# Shaping a minibinder, one side chain after another

Our target was the nucleoside 2-deoxyribosyltransferase-like protein from Paenibacillus.

Target sequence: MLSVIVLGFRMEDVVNIPEIAWAFPDTSASSSLSGREYALIVDKMVDQADVVLVNLQRTGFSCTEVVVMHQAFKQHKFILGVGVQASEPLIDSFVSKQVVELSSAIQHMQKHYMLISQS

Starting binder sequence: SRDEAVRRFARILRKFRRRLARKAKREMRRPGITRLQLFKALMKELRRFAAREKLDPSVVKKLTGPVDDLMEKIN

Backbone model:
């Protein structure tokens, strides 16, 4: 199972792919969770992540998104950006690879990480 | 010093590519290994290499390209 953190896309924007576990930290904040409890959940999401998929086609990023990207960057996770330009130099500094659109990012993950070549 | 940084990165890149190729060969000998398992193993090797060489994260993110290149070459 490829564990993918999604930043800046909704669950409706991504397709269901059996080999991908999608995680949406920026929309999952519950009013019943303390900030500390939420921070621990985010830490676990980043630790388990194989890829961070981030929408770069926007002008603002939440504190959660920046924390996730920074932690993933420091843990040497693969950060896949969607868009032709990063609006913030700090965000751009975290990104490992950029593709032009979401479908290209999904195809990249499927082609490189999921298709089995048996020998 | 820019020229020194470029030469240092070139040496790091060559060393990493060799380690990556050796790791991939070992993993490919395992029966039933999937592309997903191979990708995870190569990214784990990248993290081990970064720790061994005490590399800054800004340098390490540039090593993800070699991992993708190798995954692309493997059918």
């Amino acid at each position: 199972m490829l564990s993918v953190i999604v930043l800046g896309f909704r669950m409706e924007d991504v397709v269901n792919i059996p080999e991908i576990a999608w995680a949406f930290p920026d929309t999952s904040a519950s009013s019943s969770l303390s900030g500390r409890e939420y921070a621990l959940i985010v830490d676990k999401m980043v630790d388990q992540a194989d890829v961070v998929l981030v929408n770069l086609q926007r002008t603002g990023f939440s504190c959660t998104e920046v924390v996730v990207m920074h932690q993933a960057f420091k843990q040497h996770k693969f950060i896949l950006g969607v868009g032709v330009q990063a609006s913030e130099p700090l965000i751009d500094s975290f990104v490992s690879k950029q593709v032009v659109e979401l479908s290209s990012a999904i195809q990249h993950m499927q082609k490189h990480y999921m298709l089995i070549s048996q020998s | 010093s820019r020229d020194e940084a470029v030469r240092r990165f070139a040496r790091i890149l060559r060393k990493f590519r060799r380690r990556l190729a050796r790791k991939a060969k070992r993993e490919m000998r395992r029966p039933g290994i999937t592309r997903l398992q191979l990708f995870k193993a190569l990214m784990k090797e990248l993290r081990r290499f970064a720790a061994r060489e005490k590399l800054d994260p800004s340098v390490v993110k540039k090593l993800t390209g070699p991992v993708d290149d190798l995954m692309e070459k493997i059918n």

Every structure and binding outcome here was predicted by computer, and none was measured.

## Around the target's C-terminal stretch

The first trial was M71K, and with it the modelled complex seemed far more loosely bound. Met71, in the binder's third helix, had rested against the target's His112. With lysine there, the binder could not be placed reliably. A likely reading is that this spot suited a neutral, greasy side chain better than a charged one.

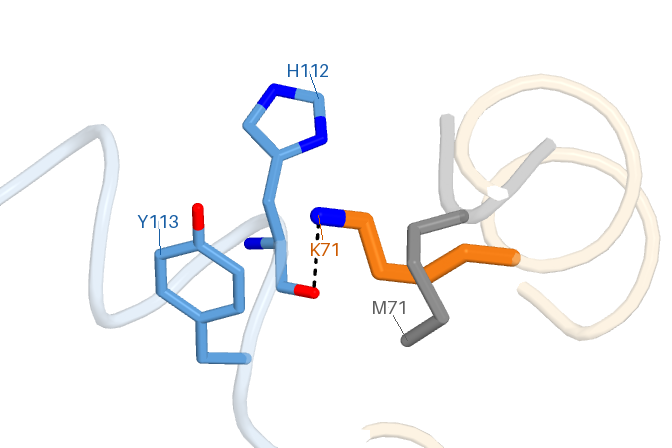
M71K beside target His112 and Tyr113, with the old side chain in gray, the new one in orange and target residues in blue. In every panel, a dashed line is a polar contact in that particular model; the description keeps to bonds found in a majority of the models.

What E72R did, basically, was reduce predicted binding. The binder's Glu72 had only grazed target His112, whereas arginine lay against it. Elsewhere, binder Asp68 gained a salt bridge to target Lys97, and binder Lys61 traded a hydrogen bond for extra packing. Those contacts hardly explained the loss, though reversing the charge may have been unwelcome.

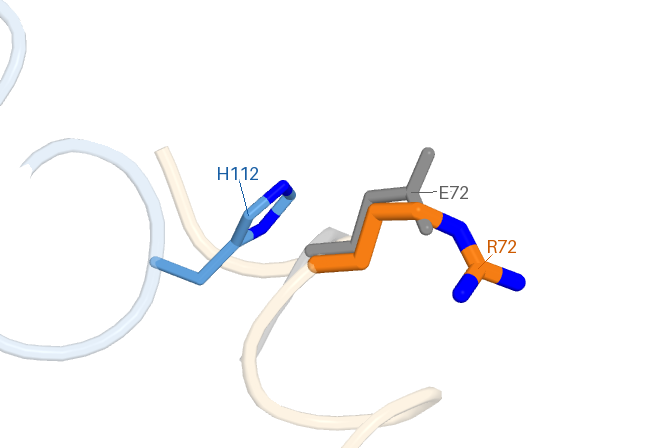
E72R next to target His112.

Here was the call for T34Y: predicted binding was sharply down. Thr34 sat in a binder loop just before the second helix, touching target Ile116. The tyrosine variant gave no dependable structure of the complex, so we can only suspect that a large ring did not fit where the small threonine had.

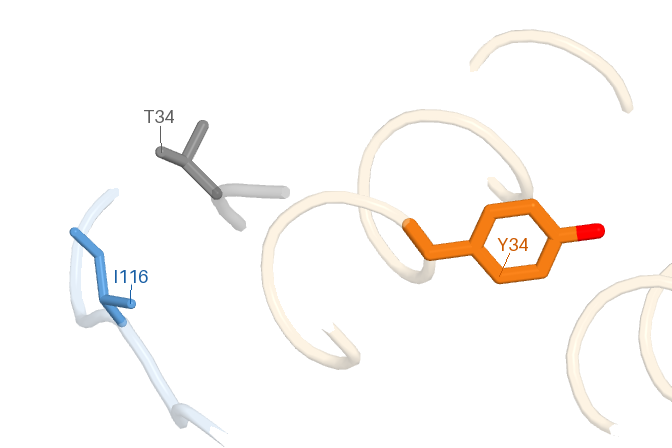
T34Y near target Ile116, with the variant overlaid on the earlier pose.

## The target's N-terminus and exposed backbone

Taken as a pair, F39Y/R47K was predicted to bind far less tightly than the running best, still our starting design. In the binder's second helix, Phe39 had nestled against target Leu2, Val51 and Tyr113, while Arg47 leaned on target His76. No trustworthy arrangement emerged afterwards. Pushing a hydroxyl into an oily patch can be costly, but either substitution could have been responsible.

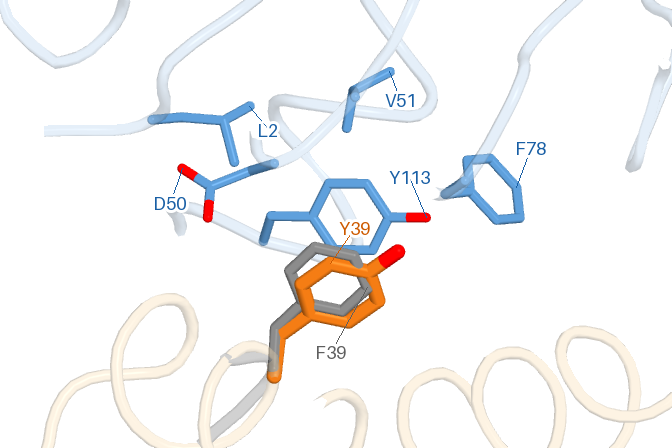
F39Y overlaid on the earlier pose, among target Leu2, Asp50, Val51, Phe78 and Tyr113.

The R35W variant showed greatly reduced binding in the prediction. At the start of the binder's second helix, Arg35 had hydrogen-bonded to the backbone of target His112 and Leu115. Tryptophan kept the same packing partners but lost those bonds, and binder Met71 came away from target His112. Apparently, covering this surface could not replace bonding to its backbone.

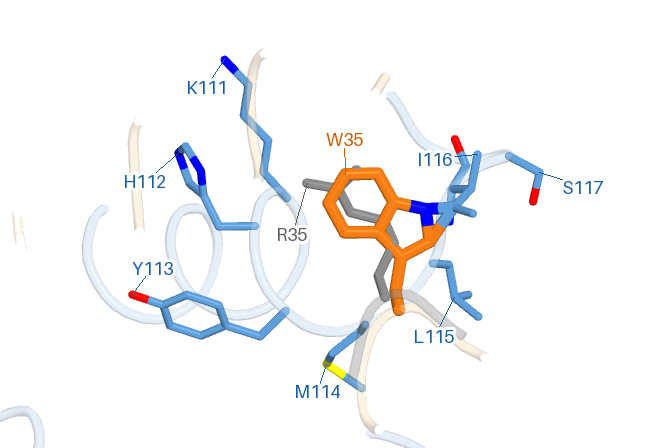
R35W along the target stretch from Lys111 to Ser117.

With K61H, the computed complex seemed much more loosely bound. From the binder's third helix, Lys61 had reached the backbone of target Asp92, Ser93 and Val95. Histidine bonded instead to that of Phe94, Val95 and Ser96, and packed more broadly, while binder Arg35 and Thr64 lost contacts. Perhaps the site preferred a long, positive side chain, a natural partner for carbonyl oxygens.

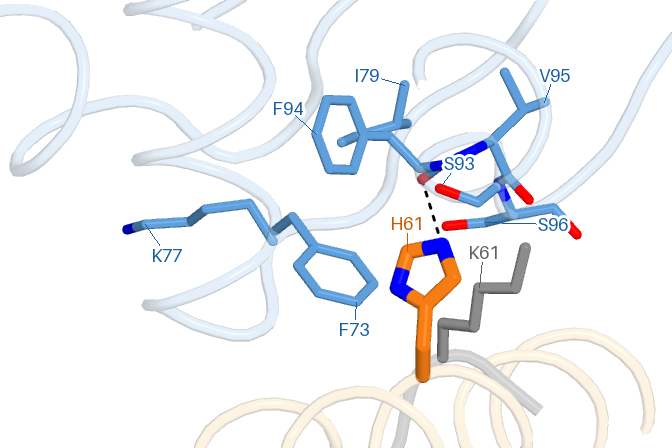
K61H with target Phe73 and the segment from Ser93 to Ser96.

What L36A did was cut predicted binding severely. Leu36, in the binder's second helix, had lain against target Met1 and Leu2 and made a backbone-to-backbone hydrogen bond with target Tyr113. The alanine variant's position on the target was uncertain. Alanine has the same backbone groups, so the missing hydrophobic bulk was the likelier cause.

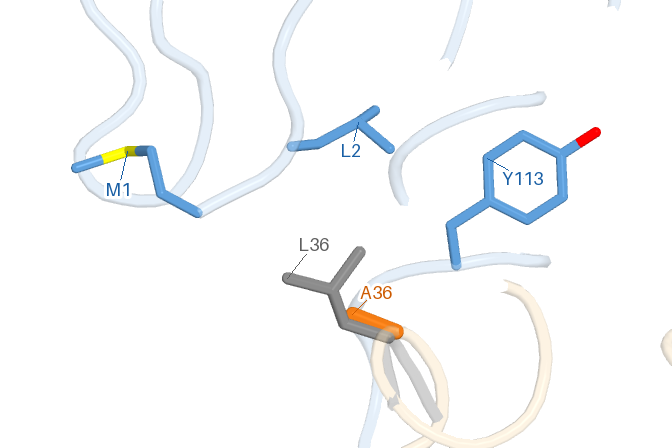
L36A overlaid on the earlier pose, near target Met1, Leu2 and Tyr113.

The call for K40R/E72D was that predicted binding went up. In the binder's second helix, Arg40 did what lysine had done, forming a salt bridge with target Asp50 and a hydrogen bond to the backbone of target Met1. On the third helix, Asp72 made a salt bridge to target Lys111 that glutamate had not. That bridge is a tempting explanation, but neither substitution was tested alone. Both were carried into the running best.

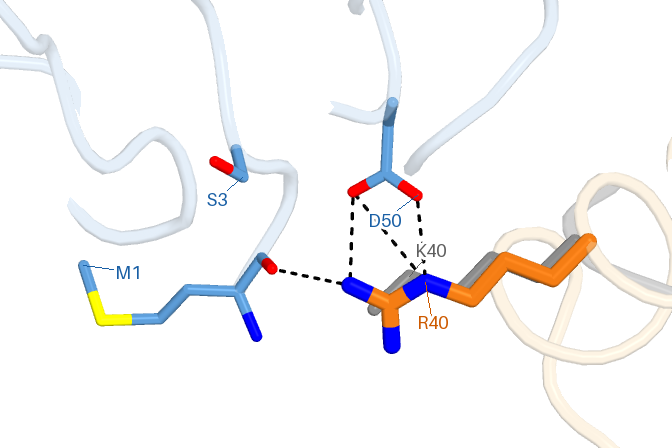
K40R facing target Met1, Ser3 and Asp50.

## The surface around His76 and Phe78

Taken alone, T64M was expected to bind more tightly than that running best, and it too was kept. Thr64, in the binder's third helix, had touched target Phe78 and Ser96; methionine stretched across His76, Lys77 and Phe78. Binder Arg35 and Lys61 gained packing, although Lys61 lost a hydrogen bond and binder Leu46 left target His76. The longer, flexible, nonpolar chain plausibly followed this surface better.

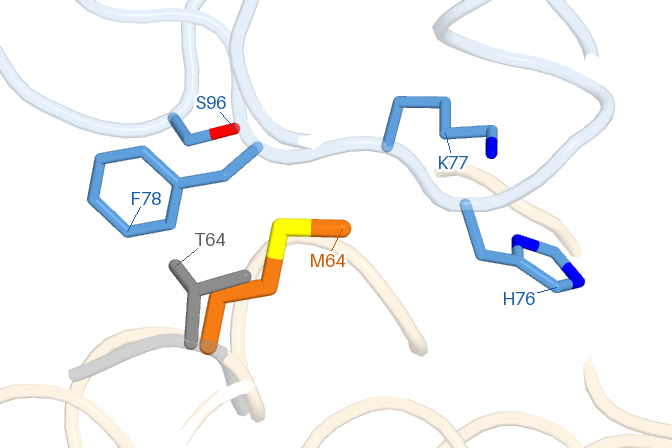
T64M beside target His76, Lys77, Phe78 and Ser96.

The R47E variant showed reduced predicted binding. Binder Arg47 sat close to target Lys77, so you might have expected a negative charge to help. But arginine had also packed against target His76 and bonded to the backbone of Gln75 and His76, while glutamate scarcely reached His76. Those interactions seem to have outweighed any repulsion.

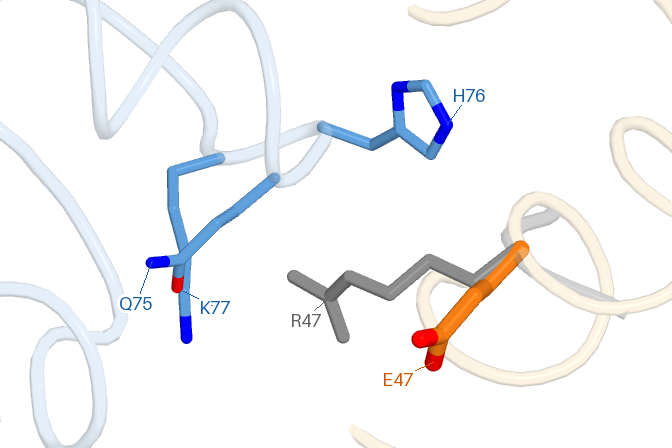
R47E near target Gln75, His76 and Lys77.

With F39L, the modelled complex seemed a great deal looser. Leucine still touched target Tyr113, as the binder's Phe39 had. The losses lay elsewhere: binder Leu36 and Arg47 gave up hydrogen bonds to the backbone of target Tyr113 and His76, respectively, and binder Arg40 stopped packing against target Asp50. The aromatic ring may have helped seat the whole second helix.

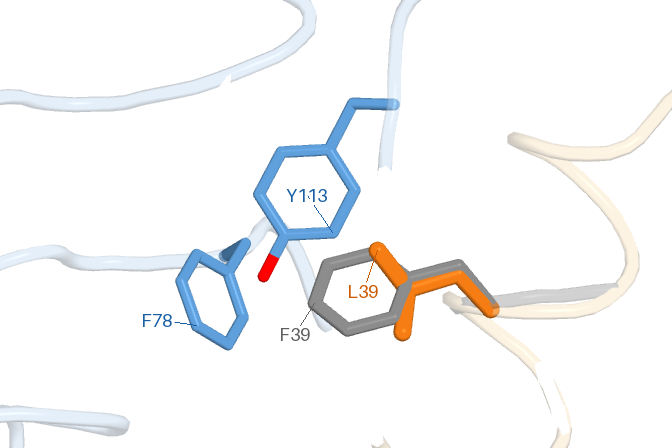
F39L near target Phe78 and Tyr113, with the old binder overlaid on the new pose.

What R47Y did, in short, was lower predicted binding drastically. Tyrosine packed against target Phe73 and His76 and hydrogen-bonded to Ser96, but arginine's backbone bonds were gone. The binder shifted, gaining contacts with target Phe78 while its Leu36 and Arg40 let go of target Met1. Accommodating the ring seemingly came at the expense of distant anchors.

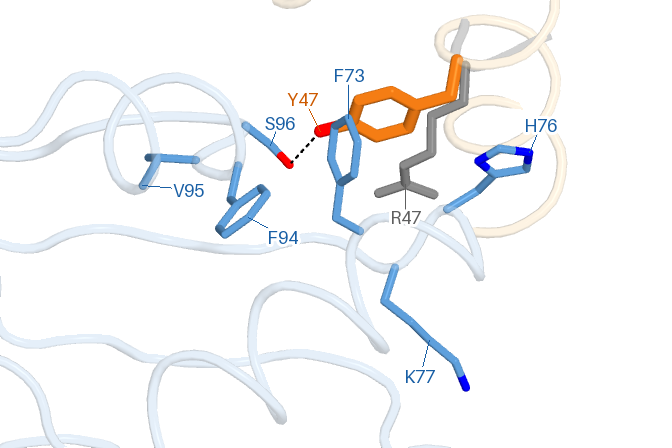
R47Y with target Phe73, His76 and Ser96, the old binder superimposed on the new pose.

For A50V/N75Q, the call was that computed binding fell steeply. In the binder's second helix, valine pressed on target His76, which Ala50 had only brushed. At the binder's tip, Asn75 had touched target Lys111, whereas glutamine just skimmed Ile116. Binder Arg47 also lost its bond to target His76. Crowding there was one possibility, but the two substitutions could not be separated.

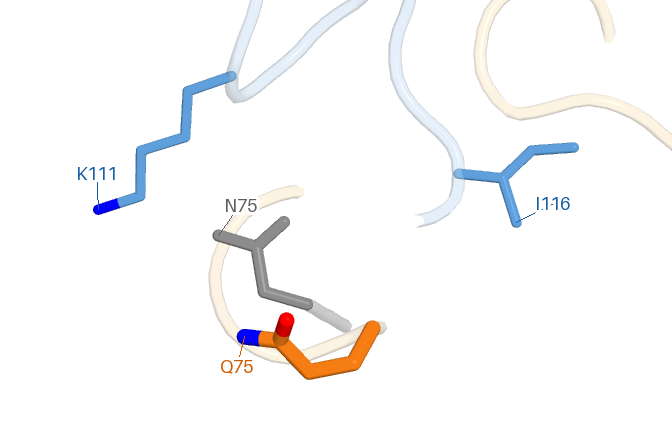
N75Q with target Lys111 and Ile116.

On its own, P57Y was predicted to bind much less tightly than the running best. Pro57, early in the binder's third helix, had fitted against target Phe73, Lys74 and His76. Tyrosine, for all its size, reached only Phe73. Binder Arg47 lost a hydrogen bond, and binder Lys61 gained one but lost packing. Proline's compact, rigid ring probably suited this corner better.

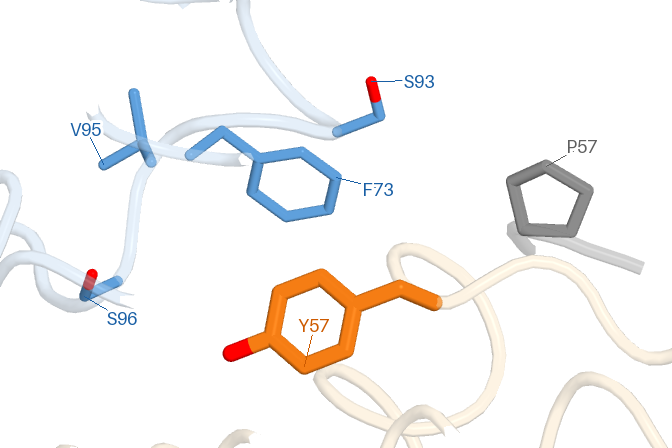
P57Y near target Phe73, Ser93, Val95 and Ser96, with the old binder overlaid on the new pose.

The M64A variant showed weaker modelled binding. Where the binder's methionine had spanned target His76, Lys77 and Phe78, alanine touched only Phe78, and binder Arg35, Arg47 and Lys61 also shed contacts. Both threonine and alanine had now fared worse than methionine, which suggested that reach mattered here.

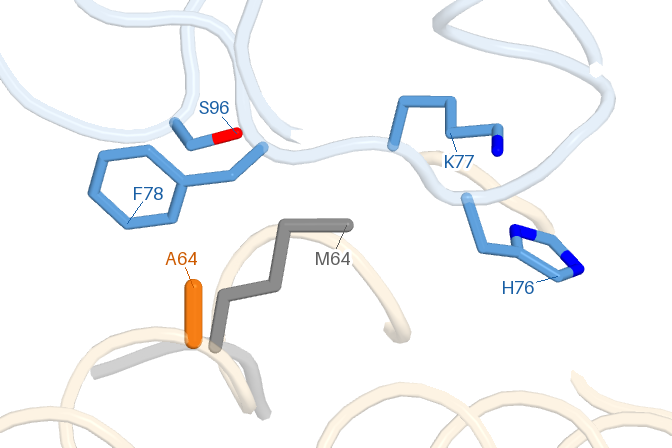
M64A beside target His76, Lys77, Phe78 and Ser96.

With R47H, the predicted complex seemed far more loosely bound. Histidine touched target Phe73 and hydrogen-bonded to His76, but the binder moved, and its Arg35 and Leu36 lost contacts with target Lys111, His112 and Met1. As with tyrosine, a ring seemed unable to reproduce arginine's long reach to the target backbone.

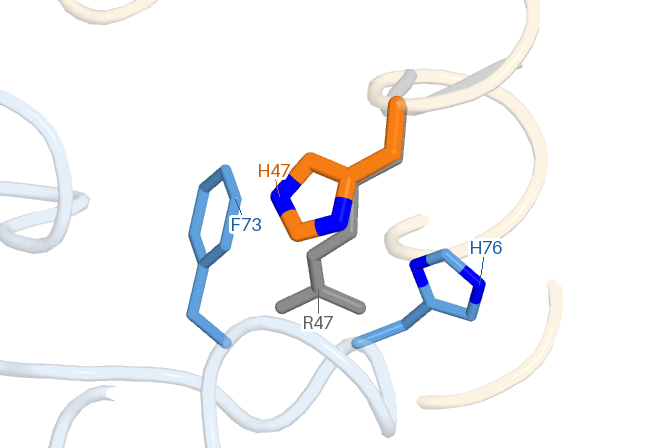
R47H with target Phe73 and His76, the old binder superimposed on the new pose.

## The two flanks of the interface

What R35K did, basically, was boost predicted binding, and it joined the running best. By now, binder Arg35 was bonding to the backbone of target Lys111 and His112. Lysine kept the Lys111 bond and the packing against target His112, Tyr113 and Met114, and added Leu115. Unlike tryptophan, it remained a flexible, charged hydrogen-bond donor, and its slimmer tip may have fitted better than arginine's.

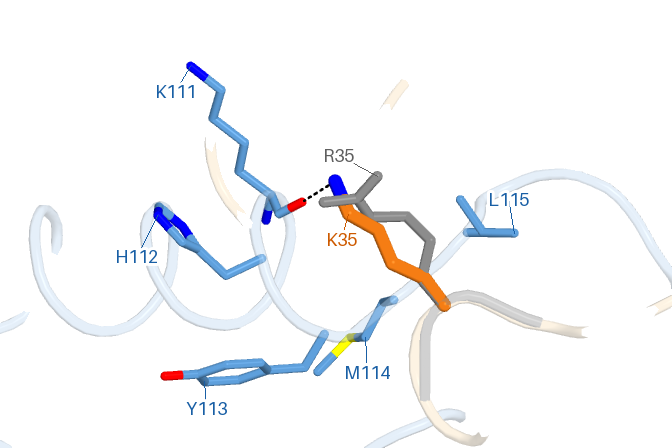
R35K along the target stretch from Lys111 to Leu115.

Here was the call for P57M/M71H: expected binding was down by a wide margin. Binder Pro57 had met target Phe73, Lys74 and His76, and binder Met71 had covered target His112. With both ends of the third helix altered, no convincing complex was obtained. Lost rigidity, lost hydrophobic contact or both could have been to blame.

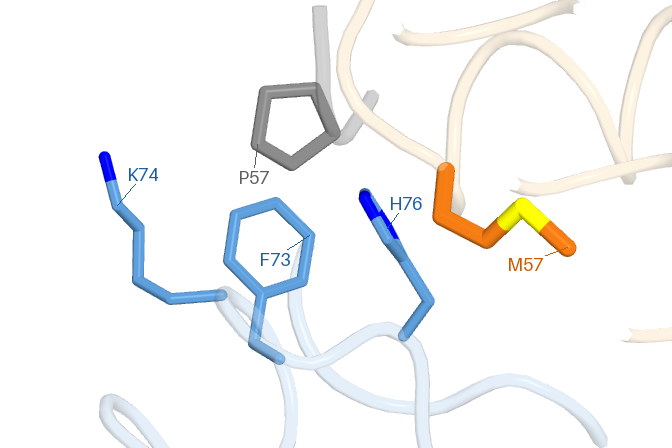
P57M near target Phe73, Lys74 and His76.

Taken alone, K61R was predicted to bind about as tightly as the running best, so the binder's lysine stayed. Arginine preserved the hydrogen bonds to the backbone of target Ser93 and Val95, while trading packing against Ser96 for Ser93 and Phe94. Set beside the histidine result, this suggested that either long, positive side chain could serve.

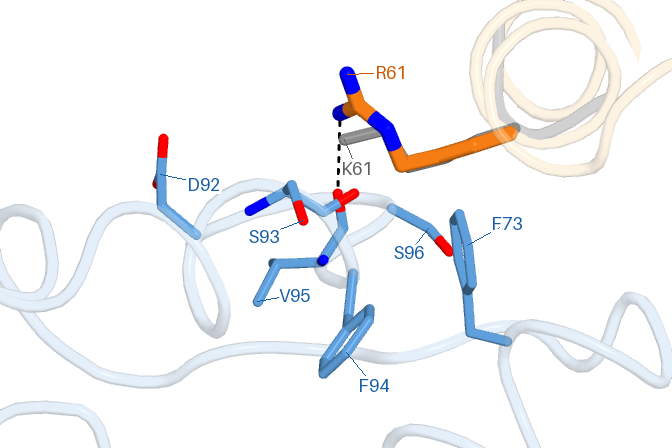
K61R with target Phe73 and the segment from Asp92 to Ser96.

## The interface as a whole

The best design overall carried R35K/K40R/T64M/E72D. It was predicted to bind far better than the starting design, with a confidently modelled interface.

Final sequence: SRDEAVRRFARILRKFRRRLARKAKREMRRPGITKLQLFRALMKELRRFAAREKLDPSVVKKLMGPVDDLMDKIN

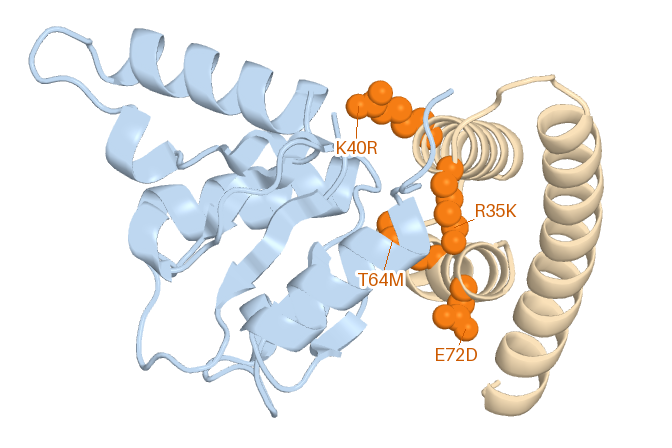
The whole final complex, with the target pale blue, the binder pale orange and side chains that differ from the start as orange spheres.

So what did this target want? On the binder's second helix, the predictions favored lysine at 35 and arginine at 47, both reaching target backbone, and a positive side chain at 40 facing target Asp50. They also favored Leu36 and Phe39 as hydrophobic anchors against the target's N-terminus and Tyr113.

On the third helix, they favored compact proline at 57, lysine or arginine at 61, and methionines at 64 and 71, lying against the target's His76-to-Phe78 stretch and His112. Aspartate at 72, facing target Lys111, was favored in combination with binder Arg40.

They argued against aromatic rings at binder positions 34, 35, 47, 57 and 61, smaller side chains at 36, 39 and 64, positive charge at 71 or 72, and glutamate at 47. Extra packing at one position was generally a poor bargain when it unseated the contacts that held the rest of the binder in place.